# Shaping a nanobody against a Clostridium DUF6673 protein

An exposed helical phenylalanine sits at the heart of this site on the DUF6673 domain-containing protein from Clostridium, with isoleucines beside it and charged residues farther out. The binder is a nanobody. Every structure and outcome here is a computational prediction, untested by experiment.

Target sequence: MNINGISLRLDISNNNDLNRYKEALNRLQEGIEDVKNSDVIFKYKTAFYSIIICKFFNELFEEDTDKQLFGDKPYYDRCLNALKQLQNEVIIQKKKLRGLMIKFPNKNK

Starting nanobody: QVQLVESGGGMVQPGGSLRLSCAASGFTFSSYDFSWVRRAPGKGPEWVSYITDSGSITLYADSVKGRFTISRDNAKNTLYLQMNSLKPEDTALYYCARVKGRLPDPDYWGQGTQVTVSS

Backbone model:
């Protein structure tokens, strides 16, 4: 697939790729909950969501994938857009996936 | 054994500058994110700044943005906090905190270095 001009390889019919995707997705979901529930970083949550998305791409693909995708501007909207493109590709690859989509909390939560 | 040793604190007048260091040992420094956290007298911990493992992303609390700069040197296993335009409200014990990849939950803290800003 191509995201922001970067070629990324993920084939979820391959067991190794599927396991990488599931593990990365689980850590992403856990990170979202940790940030959502944190009282200490209440007004910085979108910035931390961006970091968590960047770590997801680097775990799923290679180190510095986030730098290739976003450069020095890993803003929340850009990170979230890249994540949505990946999720759409996974849906396409497995037509029977039950819409395993990650939803980020509202900025106010 | 994991060790985080902060240094560079001291007494300065308002408007002054200090540079804090945190020397890390006993683990692969470049694999971890880091925070600076401070505790003023009689107050709970306050998050100050954050840096990712590669240094590609840095974050700052609004109270220090534009005045403080976090950085890291992965070759020297050292975290830094450059503090400029210091104010009396910056008086606190400053801790280097290692983050194990679940934000914002640090797993190791140093003993801290004292920063005192008074006229």

Numbering runs sequentially along each chain and follows no antibody scheme. At the start, binder Trp47, Tyr50, Leu59 and Leu103 gather around that phenylalanine, target Phe48. The binder's framework covers target Tyr44, while binder Asp33 and Arg102 form salt bridges with target Lys55 and Asp34, respectively. Each variant is built on the baseline, the best design so far, and compared with it.

## 1. Pro104 to Trp

Changing binder Pro104 to Trp in CDR3 is predicted to be damaging. The proline rests against target Ser38 and Ile41, both in a loop, whereas the variant cannot be placed reliably on the target. As it stands, CDR3 may need proline's rigidity or lack room for an indole.

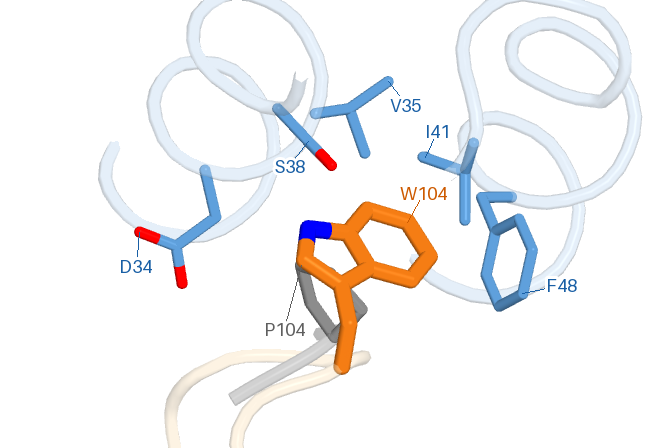
Binder Pro104 to Trp, with the old side chain in gray, the new one in orange, and target residues, including Ser38, Ile41 and Phe48, in blue. In every panel, a dashed line is a polar contact in that particular model; the text goes by what most predictions agree on, which may be fewer bonds.

## 2. Ser54 to Glu

In the binder's CDR2, Ser54 to Glu is predicted to be damaging. The serine has no consistent partner on the target, and the glutamate variant has no dependable docking geometry, so the contacts leave this result unexplained.

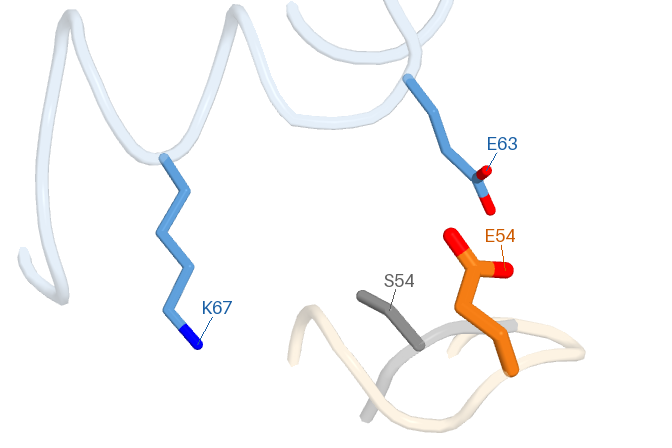
Binder Ser54 to Glu, with target Glu63 and Lys67.

## 3. Leu59 to Asn

The CDR2 substitution Leu59 to Asn is predicted to be damaging. The leucine covers target Ala47, Phe48 and Ile51, and with asparagine the nanobody's placement becomes uncertain. An amide is costly to strip of water and probably makes a poor partner for this nonpolar helix face.

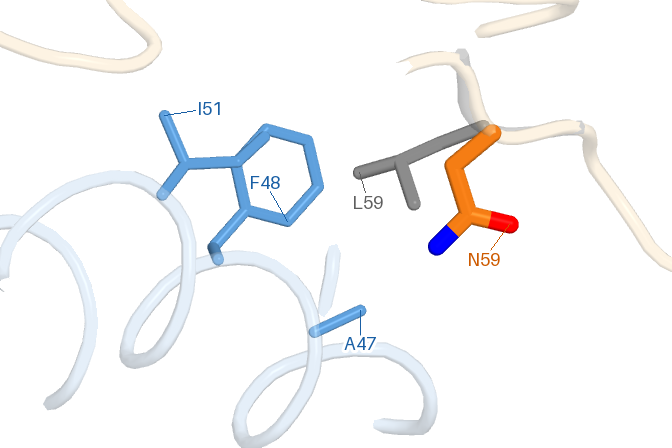
Binder Leu59 to Asn, overlaid on the baseline's pose, with target Ala47, Phe48 and Ile51.

## 4. Tyr50 to Met and Pro104 to Tyr

Together, Tyr50 to Met in CDR2 and Pro104 to Tyr in CDR3 are predicted to be damaging. In the baseline, binder Tyr50 lies against target Phe48 and Ile51, and the proline against target Ser38 and Ile41. No convincing complex emerges with both patches altered, and either substitution could be responsible.

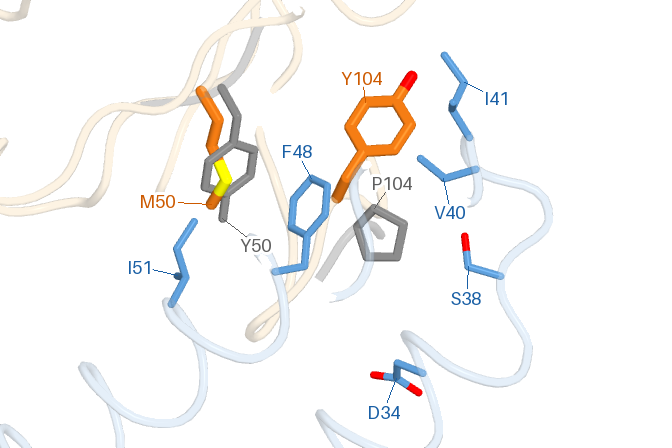
Binder Tyr50 to Met and Pro104 to Tyr, with target Ser38, Ile41, Phe48 and Ile51.

## 5. Ser56 to Pro

Ser56 to Pro, in CDR2, is predicted to be tolerated, leaving the design about level. The serine's contact with target Lys67 disappears, and binder Leu103 also comes away from target Ile51 and Ile52. These contacts may therefore contribute little. With nothing gained, the baseline keeps serine.

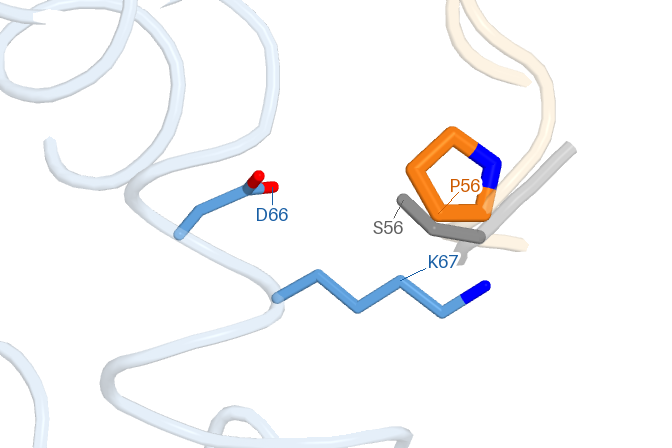
Binder Ser56 to Pro, with target Asp66 and Lys67.

## 6. Arg102 to Lys and Pro104 to Asn

Pairing Arg102 to Lys with Pro104 to Asn in CDR3 is predicted to be damaging. The baseline uses these positions for the salt bridge to target Asp34 and for packing against the target loop, while the variant has no trustworthy pose. Conserving the positive charge is not enough in this combination, though the two effects cannot be separated.

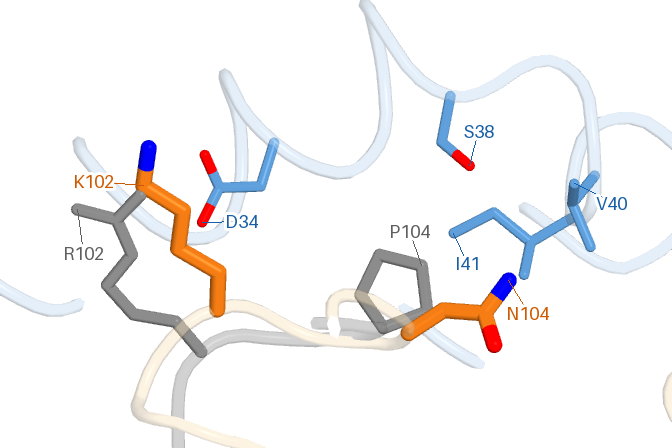
Binder Arg102 to Lys and Pro104 to Asn, with target Asp34, Ser38 and Ile41.

## 7. Leu103 to Gly

In CDR3, Leu103 to Gly is predicted to be advantageous, and this variant becomes the baseline. The leucine's packing against target Phe48, Ile51 and Ile52 gives way to a backbone hydrogen bond with target Asp34.

The neighbours shift too. Binder Arg102 trades its salt bridge with target Asp34 for one with Glu59 and lies along target Arg27, while binder Pro104 now reaches target Phe48. Removing a hydrophobic side chain often costs something, but here it seems to let the whole loop settle into a better arrangement.

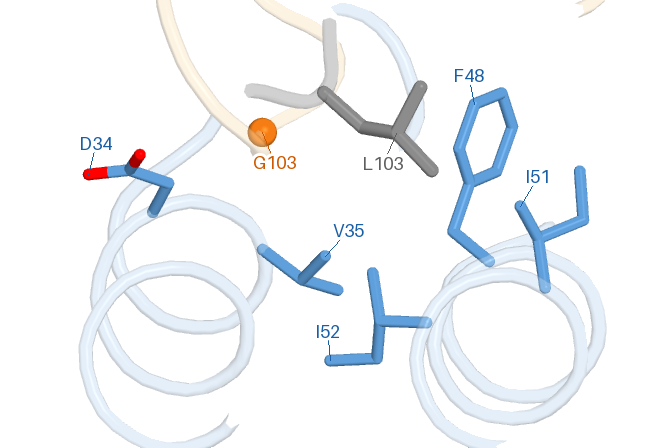
Binder Leu103 to Gly, with target Asp34, Phe48, Ile51 and Ile52.

## 8. Gly103 to Asn

At the same binder position, Gly103 to Asn is predicted to be tolerated, with no real change, so glycine stays. Asparagine leans against target Asp34 in place of the backbone hydrogen bond. Binder Asp53 gains a salt bridge to target Lys55, and binder Arg102 meets target Ile52 and Lys55, perhaps offsetting packing lost at binder Thr52 and Ala61. The previous gain may thus owe more to removing leucine than to anything unique about glycine.

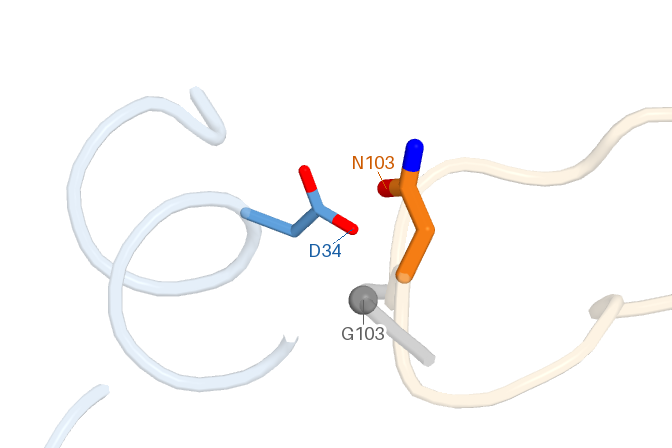
Binder Gly103 to Asn, with target Asp34.

## 9. Arg102 to Ala

Taking binder Arg102 to Ala is predicted to be damaging. Arginine sits close to the like charges of target Arg27 and Lys55, but it also packs against the former and pairs with target Glu59. Alanine only grazes this surface, and the hydrogen bond from binder Gly103 to target Asp34 goes as well. The long side chain apparently earns more than any repulsion costs.

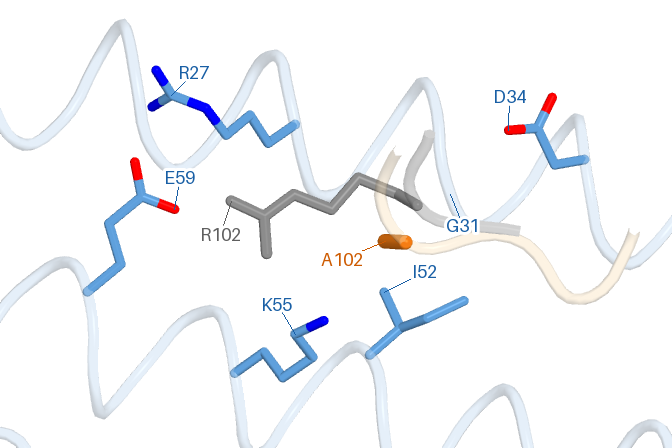
Binder Arg102 to Ala, with target Arg27, Ile52, Lys55 and Glu59.

## 10. Arg102 to Asn

The prediction for binder Arg102 to Asn is that it is damaging. Asparagine makes a hydrogen bond to the backbone of target Arg27 but gives up the arginine's packing and salt bridge. As with alanine, binder Thr52 leaves target Lys55 and binder Gly103 loses its hydrogen bond. A short polar group seems unable to cover enough of this surface.

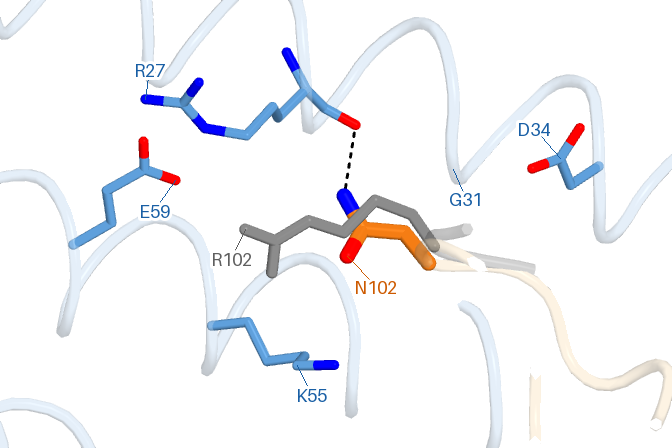
Binder Arg102 to Asn, with target Arg27, Lys55 and Glu59.

## 11. Tyr50 to Asp and Ser56 to Thr

The CDR2 combination of Tyr50 to Asp and Ser56 to Thr is predicted to be damaging. Aspartate still meets target Phe48 but loses the tyrosine's contact with target Ile51, while threonine, like serine, only brushes target Lys67. Putting a carboxylate against a hydrophobic patch is the likelier cause, although this variant does not isolate it.

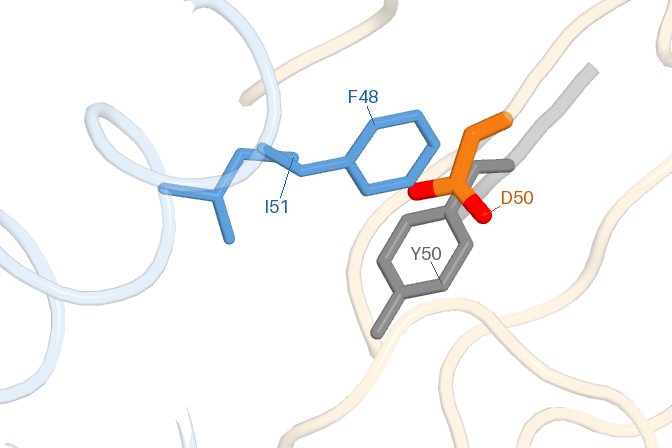
Binder Tyr50 to Asp, with target Phe48 and Ile51.

## 12. Arg102 to Lys and Pro104 to Tyr

A variant carrying Arg102 to Lys and Pro104 to Tyr in CDR3 is predicted to be damaging. Lysine lies against target Glu30, without the arginine's contacts to Arg27 and Glu59. Tyrosine keeps target Val35 and Phe48 and adds Ile52, but loses Asp34, Ser38 and Ile41. New framework contacts with target Val40 suggest that the nanobody shifts, without making up the losses.

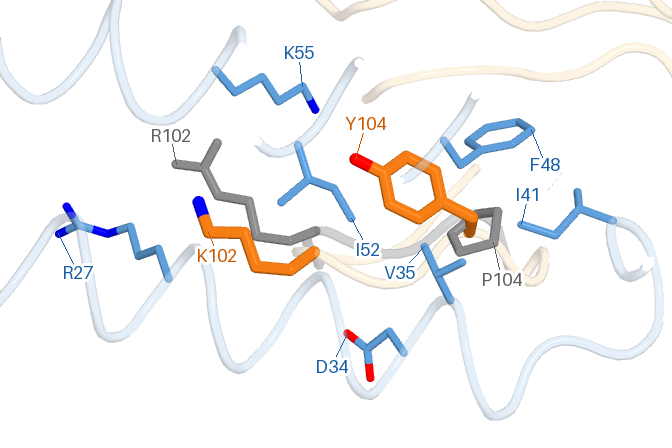
Binder Arg102 to Lys and Pro104 to Tyr, with target Arg27, Val35, Phe48 and Ile52.

## 13. Thr52 to Leu

Thr52 to Leu, in the binder's CDR2, is predicted to be damaging. Both side chains rest against target Lys55, and nothing else at the interface changes, so the contacts offer no explanation.

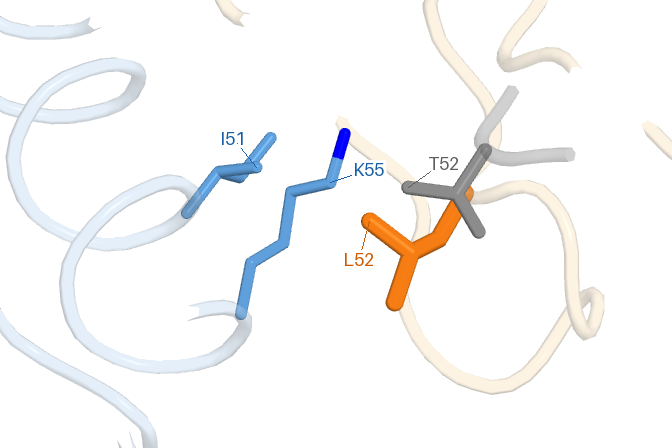
Binder Thr52 to Leu, with target Ile51 and Lys55.

## 14. Arg102 to Trp and Asp105 to Thr

Combining Arg102 to Trp with Asp105 to Thr in CDR3 is predicted to be advantageous, and both enter the baseline. The tryptophan spans two helical stretches of the target, touching Arg27 and Leu28 on one side and Ile52, Lys55, Phe56 and Glu59 on the other. A neutral indole can cover hydrophobic residues and the aliphatic stems of charged ones without arginine's like-charge repulsion.

Binder position 105, meanwhile, switches from target Ser38 to Asp34, with threonine hydrogen bonding through both backbone and side chain as binder Gly103 loses its own bond there. Removing a negative charge near that target aspartate may also help. Both substitutions make chemical sense, and the credit belongs to the pair.

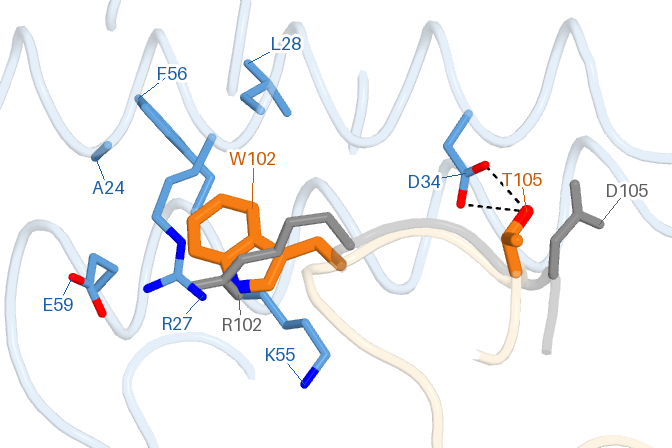
Binder Arg102 to Trp and Asp105 to Thr, with target Arg27, Leu28, Asp34, Lys55, Phe56 and Glu59.

## 15. Leu59 to Phe and Pro104 to Glu

Leu59 to Phe in CDR2, alongside Pro104 to Glu in CDR3, is predicted to be damaging. The phenylalanine retains target Ala47 and Ile51 but loses Phe48. Glutamate gives up the proline's packing against target Val35 and Val40 and gains hydrogen bonds to target Asp34 and Ser38. It also brings its charge close to that aspartate, so repulsion, poorer packing or both may outweigh the new bonds.

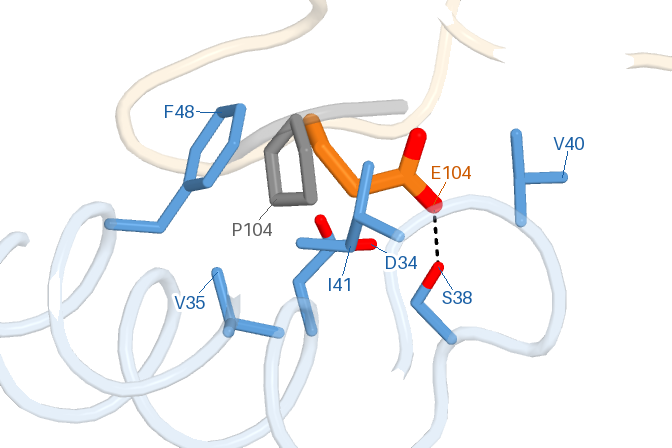
Binder Pro104 to Glu, with target Asp34, Ser38, Ile41 and Phe48.

## 16. Pro104 to Gly and Thr105 to Ala

Changing binder Pro104 to Gly and Thr105 to Ala is predicted to be damaging. Where proline sits among target Asp34, Val35, Val40 and Phe48, glycine only skims Phe48. Alanine touches target Asp34 without the threonine's hydrogen bonds. Lost packing, lost polar contacts and a more flexible loop could each contribute.

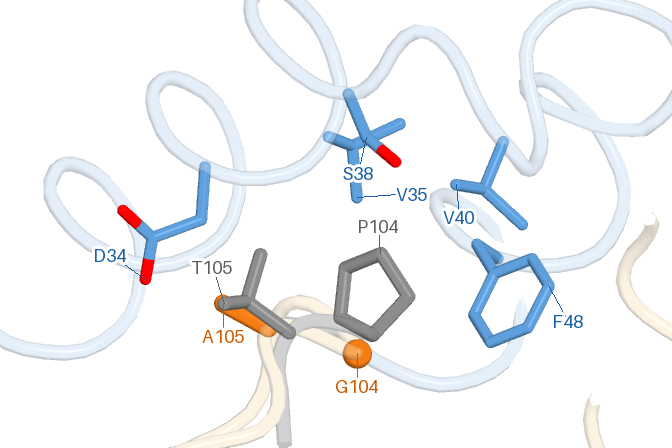
Binder Pro104 to Gly and Thr105 to Ala, with target Asp34, Val35, Val40 and Phe48.

## 17. Trp102 to Met and Gly103 to Asn

Made together in CDR3, Trp102 to Met and Gly103 to Asn are predicted to be damaging. Of the tryptophan's broad footprint, methionine keeps only target Ile52 and Lys55. Asparagine moves against target Asp34, while binder Pro104 and Thr105 lose their hold on it. Because asparagine is tolerated in variant 8, suspicion falls on methionine, but the loop has changed since then and either could matter.

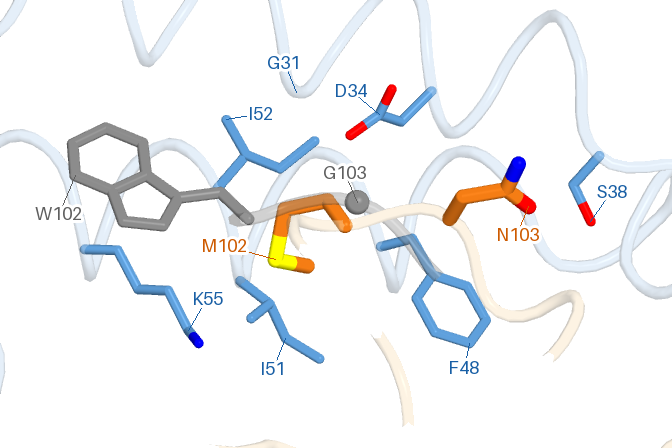
Binder Trp102 to Met and Gly103 to Asn, with target Asp34, Ile52 and Lys55.

## 18. Pro104 to Trp

On the present baseline, binder Pro104 to Trp is predicted to be advantageous, and it is kept. Tryptophan preserves the proline's contacts with target Val40 and Phe48, loses Val35 and reaches Ile41. It also makes a backbone hydrogen bond to target Asp34 and a hydrogen bond to Ser38. An indole, with its broad face and polar NH, seems well matched to this mostly hydrophobic corner.

The same substitution is damaging in variant 1. The two backgrounds differ only at binder positions 102, 103 and 105, so these neighbours presumably now position the loop to accommodate the ring.

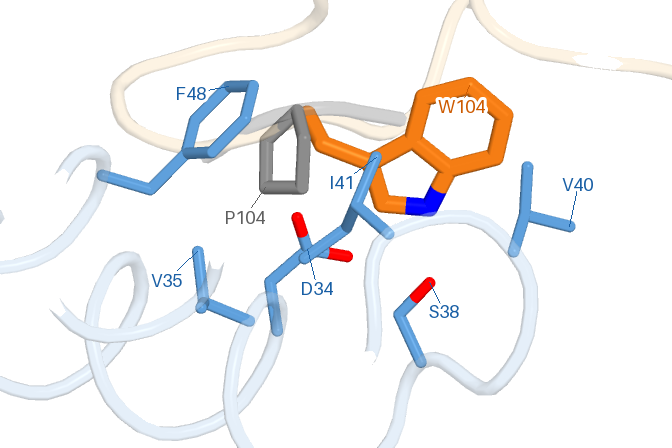
Binder Pro104 to Trp, with target Asp34, Ser38, Val40, Ile41 and Phe48.

## The final design

Variant 18 is the best overall, carrying Arg102 to Trp, Leu103 to Gly, Pro104 to Trp and Asp105 to Thr, all in CDR3. It is predicted to be far better than the start, and its interface is modelled with confidence.

Final nanobody: QVQLVESGGGMVQPGGSLRLSCAASGFTFSSYDFSWVRRAPGKGPEWVSYITDSGSITLYADSVKGRFTISRDNAKNTLYLQMNSLKPEDTALYYCARVKGWGWTPDYWGQGTQVTVSS

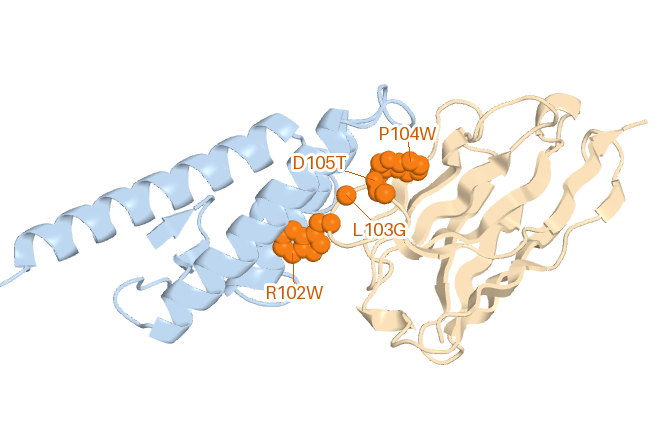
The whole final complex, with the target in pale blue, the binder in pale orange and the side chains that differ from the start as orange spheres.

## What this target wants from a binder

The predictions favor a hydrophobic cover over target Tyr44, Ala47, Phe48 and Ile51, supplied by aromatic Trp47 and Tyr50 and aliphatic Leu59 on the binder. Around it, binder Ala61 and Asp62 hold target Tyr44, and the acidic binder residues Asp33 and Asp53 pair with target Lys55.

In CDR3, they favor a large aromatic at 102, reaching target Leu28, Ile52 and Phe56, together with threonine at 105 to hydrogen bond with target Asp34. Binder position 103 does better with glycine than leucine, and asparagine matches glycine when tested alone. With Trp102, Gly103 and Thr105 in place, tryptophan is favored at 104, against target Val40, Ile41 and Phe48.

On the binder, the predictions disfavor asparagine at 59, short side chains at 102, glutamate at 54 and leucine at 52. Acidic residues at 50 or 104, and trimming 104 and 105, also look unpromising, though that evidence comes only from paired substitutions. Bulk at 104 is disfavored in the starting loop, so that position is best chosen together with its neighbours.